# Side chains at the interface of a nanobody and a phage connector protein

Target, a phage gp6-like head-tail connector protein from Salinisphaera: MAEIITAEEAKEHLRLDDDDTAWLTMALPPVRNAIVLWCGSESRLHDADGDLHECVRLAALVELSRQYIQREGPQQKNQVDWFMQGYSLGPGATALLQPLRKPTVA

Starting nanobody: QVQLVESGGGLVQAGGSLKVSCAASGRGFILWFMAWFRQAPGKEREFVSGIYRSGKTYYADSVKGRFTISRDNTKNTVSLQMDSLKPEDTAVYYCAAIAASPTGRGGLLLELYWGQGTQVTVSS

The two are predicted to dock like this:
């Protein structure tokens, strides 16, 4: 599957350190999957030239930031299970992705 | 907390120009990314243009070559110069910003903020 953002890119943008790489590796796949599901398909993440829409990268970063803050909370132990059991994107990510969502009008 | 206030909307004839601006206020953050979205009645909100703190810009295909985004990092403002306006550009234009703030445990919290919107109307 095409990467939205690498763990190293996310680490740099969020000013995390090398100790956070394992967490990023665990968190990125569920976030990417949630973005694909929100938009309706993987093809909707890219423009006609095949370049990733910048709002997709931004949504991933905003969501990773939200999840990183929550990793210390009461649900830290189940964060992977959240993603696997019906995890949904937060409001910042979905607001950025709304222009790419499949229209509901036929 | 970040507060965004748009200004500069109004009525303009097709082919005309208009500039909308957005000012951010608050403390304890850096505006990492600023953008304009728009929403016409009965349509979904769409991305118009965005600009990173570095100055790198992005545009929706429908506005490329007609719209120019700029920002002033010292005043925390972003502007959108809209030239060659068409009736299809009629919408409420929303300022958006991604603010970065320290978490106290290392790392940055990225939060998306929205303005209240400013109406742009392009008459035929």
């Amino acid at each position: 599957m095409a990467e939205i953002i690498t763990a190293e890119e996310a680490k740099e943008h969020l000013r995390l350190d090398d100790d956070d790489t394992a967490w990023l590796t665990m968190a990125l796949p569920p976030v990417r999957n949630a973005i694909v599901l929100w938009c309706g398909s993987e093809s909707r993440l890219h423009d006609a030239d095949g370049d990733l829409h910048e709002c997709v990268r931004l949504a991933a970063l905003v969501e990773l930031s939200r999840q990183y803050i929550q990793r210390e909370g009461p649900q830290q132990k189940n964060q992977v299970d959240w993603f696997m059991q019906g995890y949904s994107l937060g409001p910042g990510a979905t607001a950025l992705l709304q222009p790419l969502r499949k229209p509901t009008v036929a | 907390q970040v507060q965004l206030v748009e200004s500069g909307g109004g009525l303009v004839q097709a082919g005309g120009s208009l500039k909308v601006s957005c000012a951010a206020s608050g403390r304890g953050f850096i505006l990492w990314f600023m953008a304009w979205f728009r929403q016409a009645p009965g349509k979904e909100r769409e991305f118009v243009s965005g600009i990173y703190r570095s100055g790198k810009t992005y545009y929706a295909d429908s506005v490329k070559g007609r719209f120019t985004i700029s920002r002033d990092n010292t005043k925390n403002t972003v502007s959108l110069q809209m030239d060659s306006l068409k009736p299809e550009d009629t919408a409420v234009y929303y300022c958006a910003a991604i603010a970065a703030s320290p978490t106290g445990r290392g790392g940055l919290l990225l939060e998306l903020y929205w303005g209240q919107g400013t109406q742009v109307t392009v008459s035929s």

The site is mostly helical. Target residues L14, L58, L61, V62 and L96 offer a hydrophobic surface, with polar residues such as H13, E54 and S65 alongside. Numbering is sequential along each chain and follows no antibody scheme.

All structures and outcomes here are computed predictions that have not been verified by measurement. Each trial starts from the incumbent, the best design so far.

## Trial 1

Q: Binder Y58 in CDR2 rests against target E54, and binder L109 in CDR3 against target I69. Does Y58E+L109I leave predicted binding better or worse?

A: Far worse. The model finds no reliable placement for the variant. A glutamate beside target E54 may be repelled, but neither substitution is tested alone.

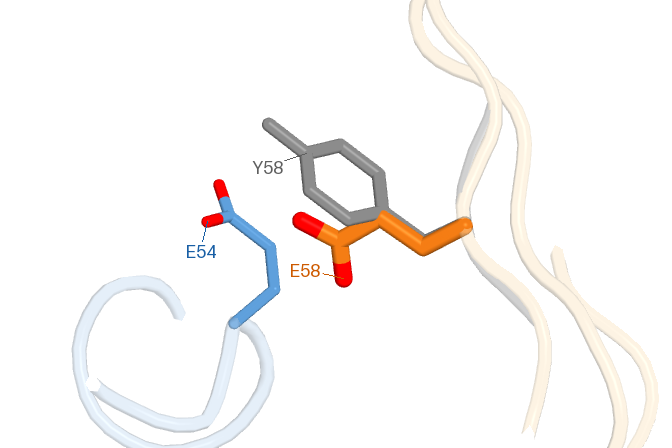
Y58E laid onto the earlier pose near target E54, with the old side chain gray, the new one orange and the target blue. Throughout, dashed lines are the polar contacts of just the one model drawn; the description keeps to bonds found in a majority of the models.

## Trial 2

Q: Binder L112 in CDR3 contacts target G92 and L96. Would L112Q be expected to give a better binder?

A: No, a much worse one is predicted, and its docking is uncertain. Leucine probably suits this nonpolar patch, where glutamine would bury an amide without good hydrogen-bond partners.

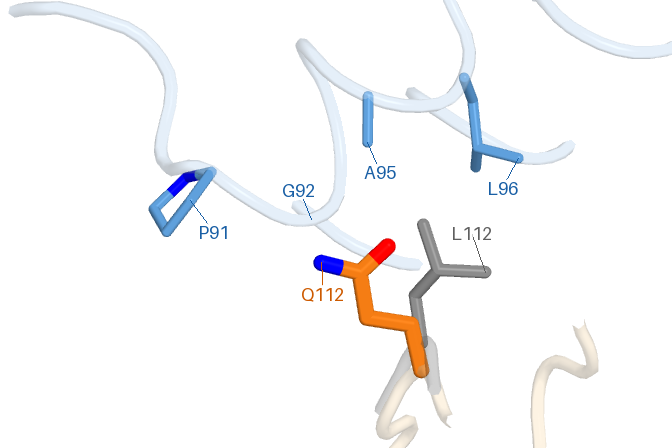
L112Q with target P91, G92, A95 and L96.

## Trial 3

Q: Binder Y52 in CDR2 hydrogen-bonds to target E54 and lies against both E54 and L58. Is the Y52H variant predicted to bind less well than the incumbent?

A: Yes, less well. Histidine keeps no consistent contact with the target, probably because it is too short to replace tyrosine's hydroxyl and offers less nonpolar surface.

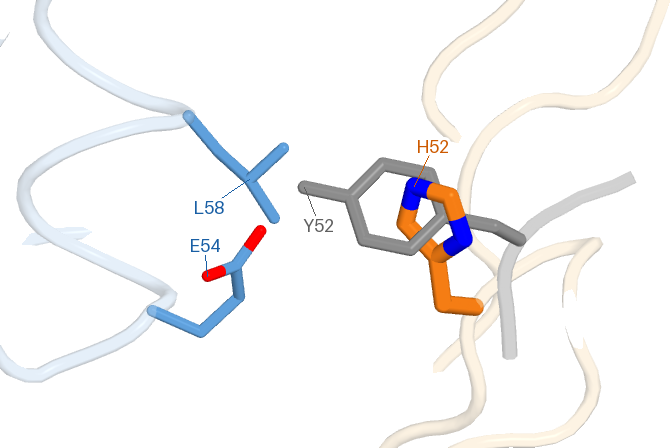
Y52H with target E54 and L58.

## Trial 4

Q: Binder W32 in CDR1 covers target H13, L58 and L61, while binder Y58 meets target E54. Does W32S+Y58R reduce predicted binding?

A: Yes, sharply. No dependable complex emerges. Arginine could in principle pair with target E54, so losing the aromatic ring at position 32 is the likelier cause, though the two effects cannot be separated.

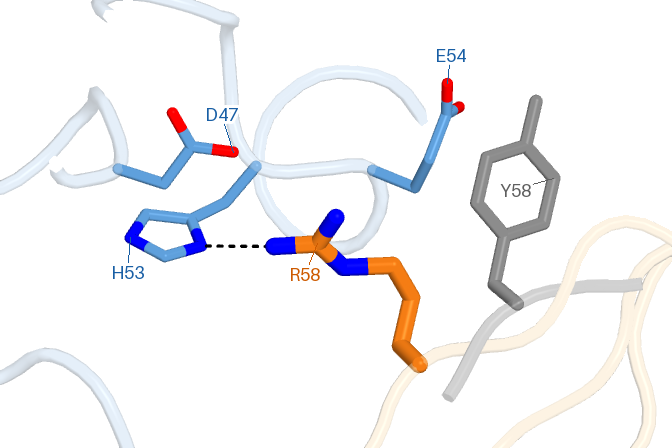
Y58R with target D47, H53 and E54.

## Trial 5

Q: In the binder's CDR2, S54 has no lasting target contact, and Y58 touches target E54. In what direction, if any, would S54D+Y58V move predicted binding?

A: Upward, and this variant becomes the incumbent. Binder V58 still touches target E54, and binder D54 finds no regular partner. Binder framework residue F37 gains contact with target C55, while binder D61 comes near the like-charged target D47 and D49. The added packing may help, but the contacts do not show which substitution matters.

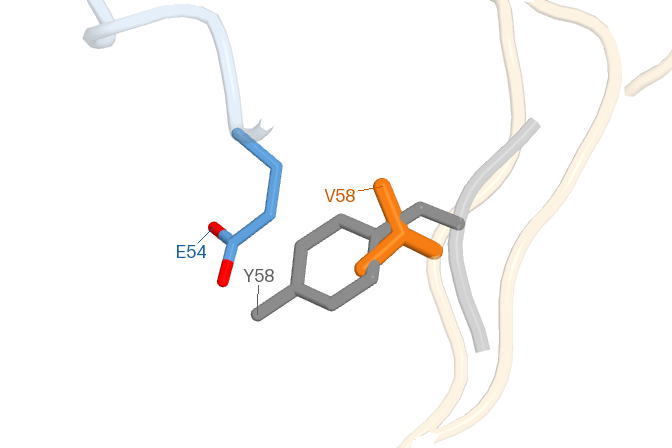
Y58V with target E54.

## Trial 6

Q: Neither binder F29 in CDR1 nor G104 in CDR3 consistently touches the target. Does F29V+G104S leave predicted binding better or worse?

A: Better, and both substitutions are carried forward. Neither new residue settles against the target, so the contacts do not explain the gain. An effect on loop shape is possible.

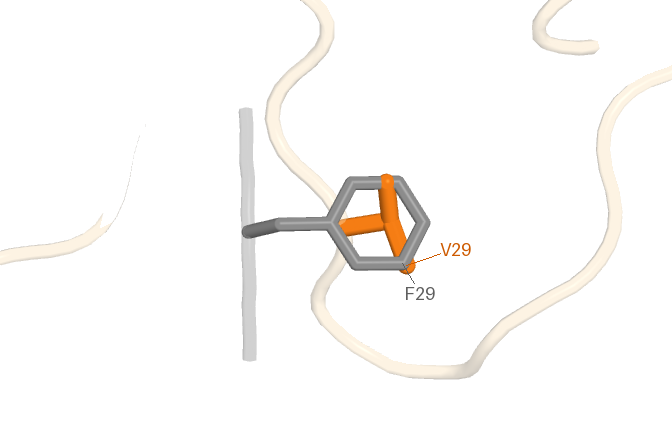
F29V, with no target residue close enough to draw.

## Trial 7

Q: In the incumbent's CDR3, I98 sits against target L58 and V62, and L109 against target S65 and I69. Would I98F+L109N be expected to give a better binder?

A: No, the prediction is far worse. The binding geometry is left unresolved. Phenylalanine may crowd a space fitted to isoleucine, and asparagine gives up nonpolar surface. Either could be responsible.

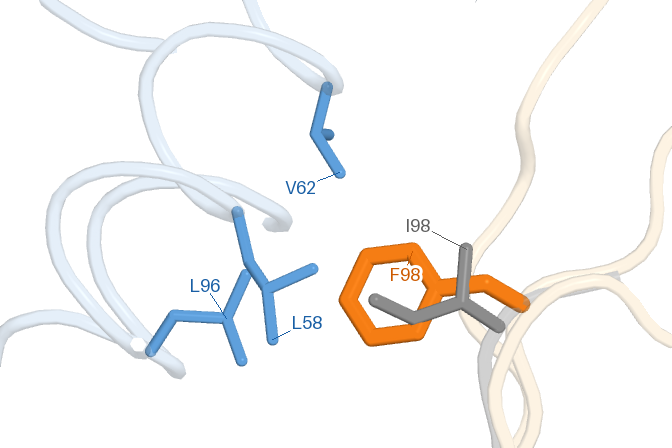
I98F with target L58, V62 and L96.

## Trial 8

Q: In CDR3, binder G107 grazes target L14, R15 and L16. Binder L110 nestles among target L14, L61, V62 and S65, its backbone hydrogen-bonded to S65. Is G107N+L110K predicted to bind less well than the incumbent?

A: Yes, less well. Binder N107 hydrogen-bonds to target Y68 and the R15 backbone. Binder K110 keeps the S65 bond and adds one to the target H13 backbone, but stops packing against L14 and S65. Elsewhere, binder R105 gains salt bridges to target D17 and D20, and binder T103 leaves target I69. The cost of placing lysine in a hydrophobic pocket may outweigh the new polar contacts, though that substitution is not isolated.

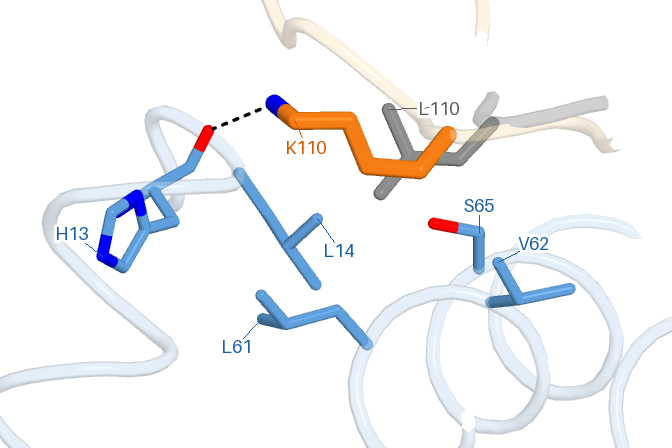
L110K with target H13, L14, L61, V62 and S65.

## Trial 9

Q: Binder L110 occupies the pocket formed by target L14, L61, V62 and S65. Does L110W reduce predicted binding?

A: Yes, greatly. Tryptophan keeps those contacts and also reaches target H13 and L58, but the nanobody shifts. Binder W32 loses target H13, L58 and L61, while new contacts form around target A95, L96 and Q98. The larger ring seems to fit only by displacing another part of the interface.

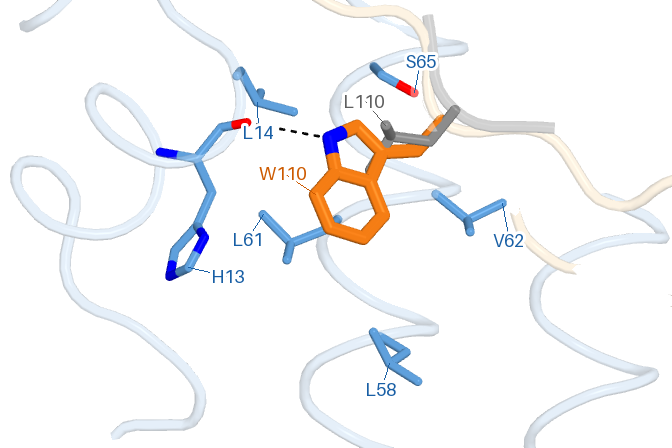
L110W with target H13, L14, L58, L61, V62 and S65.

## Trial 10

Q: Binder W32 lies across target H13, L58 and L61. In what direction, if any, would W32F move predicted binding?

A: Upward, so W32F joins the incumbent. Phenylalanine touches the same residues, and the gain comes even though binder R105 loses its salt bridge to target E72. The smaller ring may fit more comfortably, but the contacts alone do not establish why.

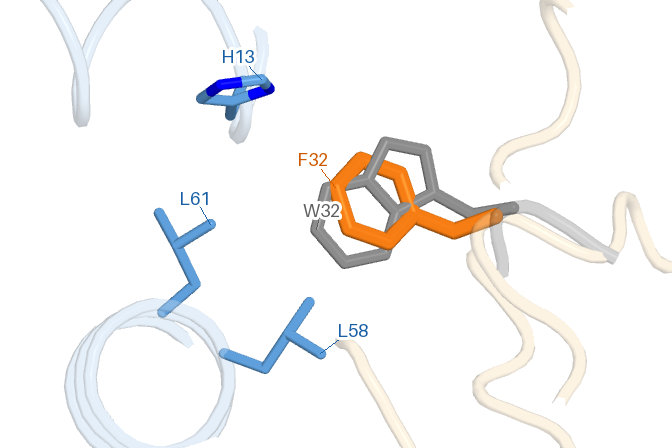
W32F with target H13, L58 and L61.

## Trial 11

Q: Binder V58 touches target E54. Does V58Y, which restores the starting residue, leave predicted binding better or worse?

A: Neither; it looks about equal, and the incumbent keeps valine. Tyrosine contacts target E54 too. This hints that S54D contributed to the gain in trial 5, although the rest of the binder has changed since then.

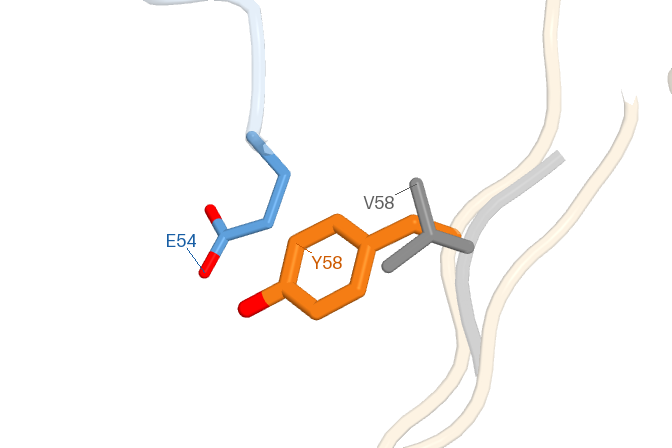
V58Y with target E54.

## Trial 12

Q: Binder F32 covers target H13, L58 and L61, and binder G107 brushes target L14, R15 and L16. Would F32P+G107P be expected to give a better binder?

A: No, a far worse one is predicted. Binder P32 only skims target L58. Binder P107 meets target L16 and Y68, but binder R105 loses hydrogen bonds to target I69 and R71. Removing the aromatic ring probably hurts, and either proline could distort its loop.

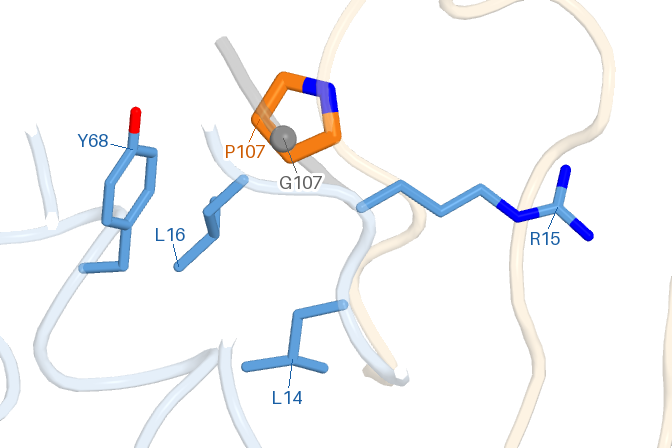
G107P with target L14, R15, L16 and Y68.

## Trial 13

Q: Binder I98 presses against target L58 and V62. Is the I98R variant predicted to bind less well than the incumbent?

A: Yes, much less well. The model cannot place it with confidence. A long, charged side chain is probably hard to accommodate against these hydrophobic residues.

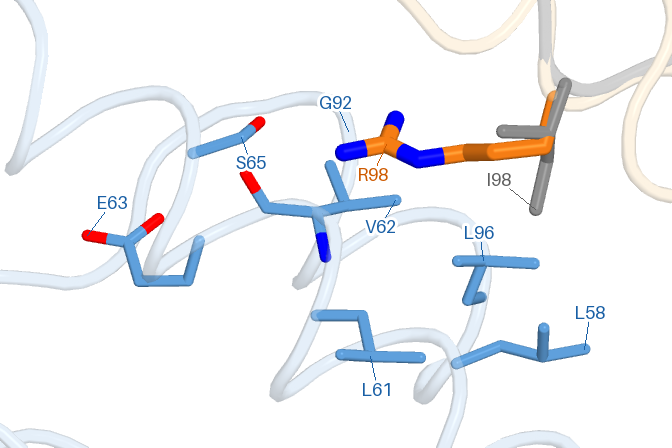
I98R laid onto the earlier pose, with target residues including L58, V62, E63 and L96.

## Trial 14

Q: Binder I98 contacts target L58 and V62, whereas binder E111, also in CDR3, has no regular target partner. Does I98L+E111Y reduce predicted binding?

A: Yes, by a wide margin. No trustworthy arrangement is found. Leucine is hydrophobic too, so isoleucine's branching may matter, but the tyrosine could equally be disturbing CDR3.

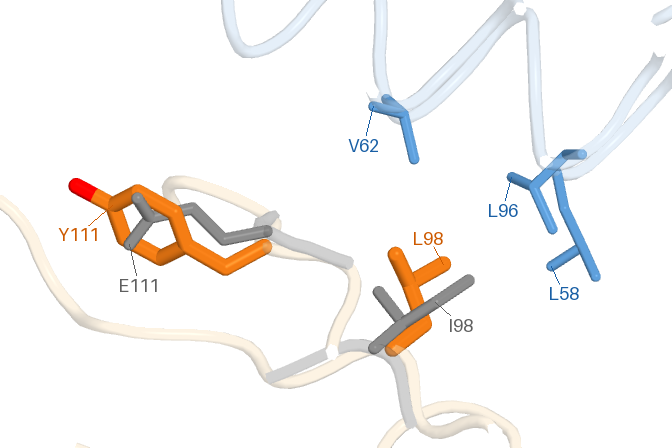
I98L+E111Y with target L58, V62 and L96.

## Trial 15

Q: Binder L108 in CDR3 lies against target L14 and R15 and makes a backbone-to-backbone hydrogen bond with L14. Binder L109 touches target S65. In what direction, if any, would L108E+L109G move predicted binding?

A: Downward. Binder E108 keeps the backbone bond and the contact with target R15 but no longer packs against L14. Binder G109 only grazes target S65 and I69, and binder R53 ends up near the like-charged target R15. Lost nonpolar packing and a looser loop are plausible causes.

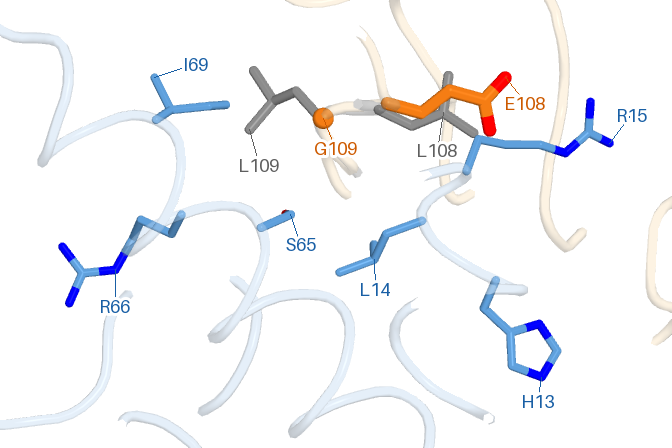
L108E+L109G with target H13, L14, R15, S65, R66 and I69.

## Trial 16

Q: Binder F33 in CDR1 rests on target L58, and binder G106 in CDR3 lightly touches target L16 and Y68. Does F33N+G106V leave predicted binding better or worse?

A: Far worse. The modelled complex is too uncertain to read contacts from. Asparagine may leave target L58 poorly covered, or valine may strain a turn that needs glycine.

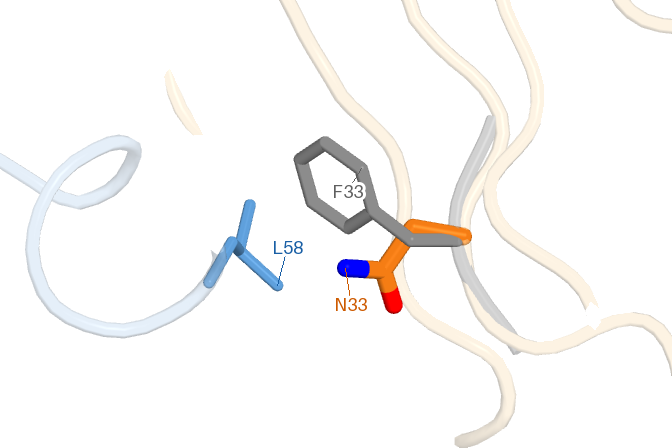
F33N laid onto the earlier pose, with target L58.

## The best design

The best design is the trial 10 variant, F29V+W32F+S54D+Y58V+G104S relative to the start. It is predicted to bind far better than the starting nanobody, and its interface is modelled with confidence.

Final sequence: QVQLVESGGGLVQAGGSLKVSCAASGRGVILFFMAWFRQAPGKEREFVSGIYRDGKTVYADSVKGRFTISRDNTKNTVSLQMDSLKPEDTAVYYCAAIAASPTSRGGLLLELYWGQGTQVTVSS

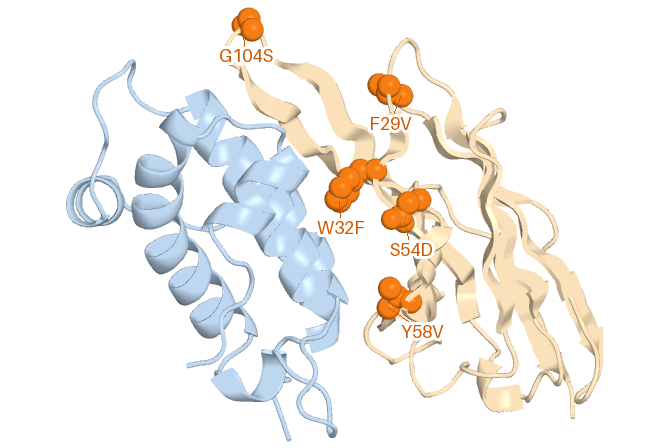
The final complex, with the target pale blue, the binder pale orange and side chains that differ from the start as orange spheres.

## What this target wants from a binder

The predictions favor well-fitted hydrophobic side chains over target L14, L58, L61 and V62. On the binder, that means an aromatic ring at 32, with phenylalanine preferred to tryptophan, plus isoleucine at 98 and leucine at 110. They also favor leucine at 112 against target G92 and L96, and tyrosine at 52 to hydrogen-bond with target E54.

Binder F33, L108 and L109 look worth keeping, though they are changed only in paired substitutions. Backbone hydrogen bonds from binder 108 and 110 to target L14 and S65 support the interface, as do the untested framework residues F37, F47 and W114. Binder position 58 accepts valine or tyrosine.

The predictions argue against charged or polar side chains on the hydrophobic surface, extra bulk at 110 and, less certainly, reshaping 98 or putting proline in the contacting loops. They favor preserving the fit of this nonpolar core over adding hydrogen bonds or salt bridges at its expense.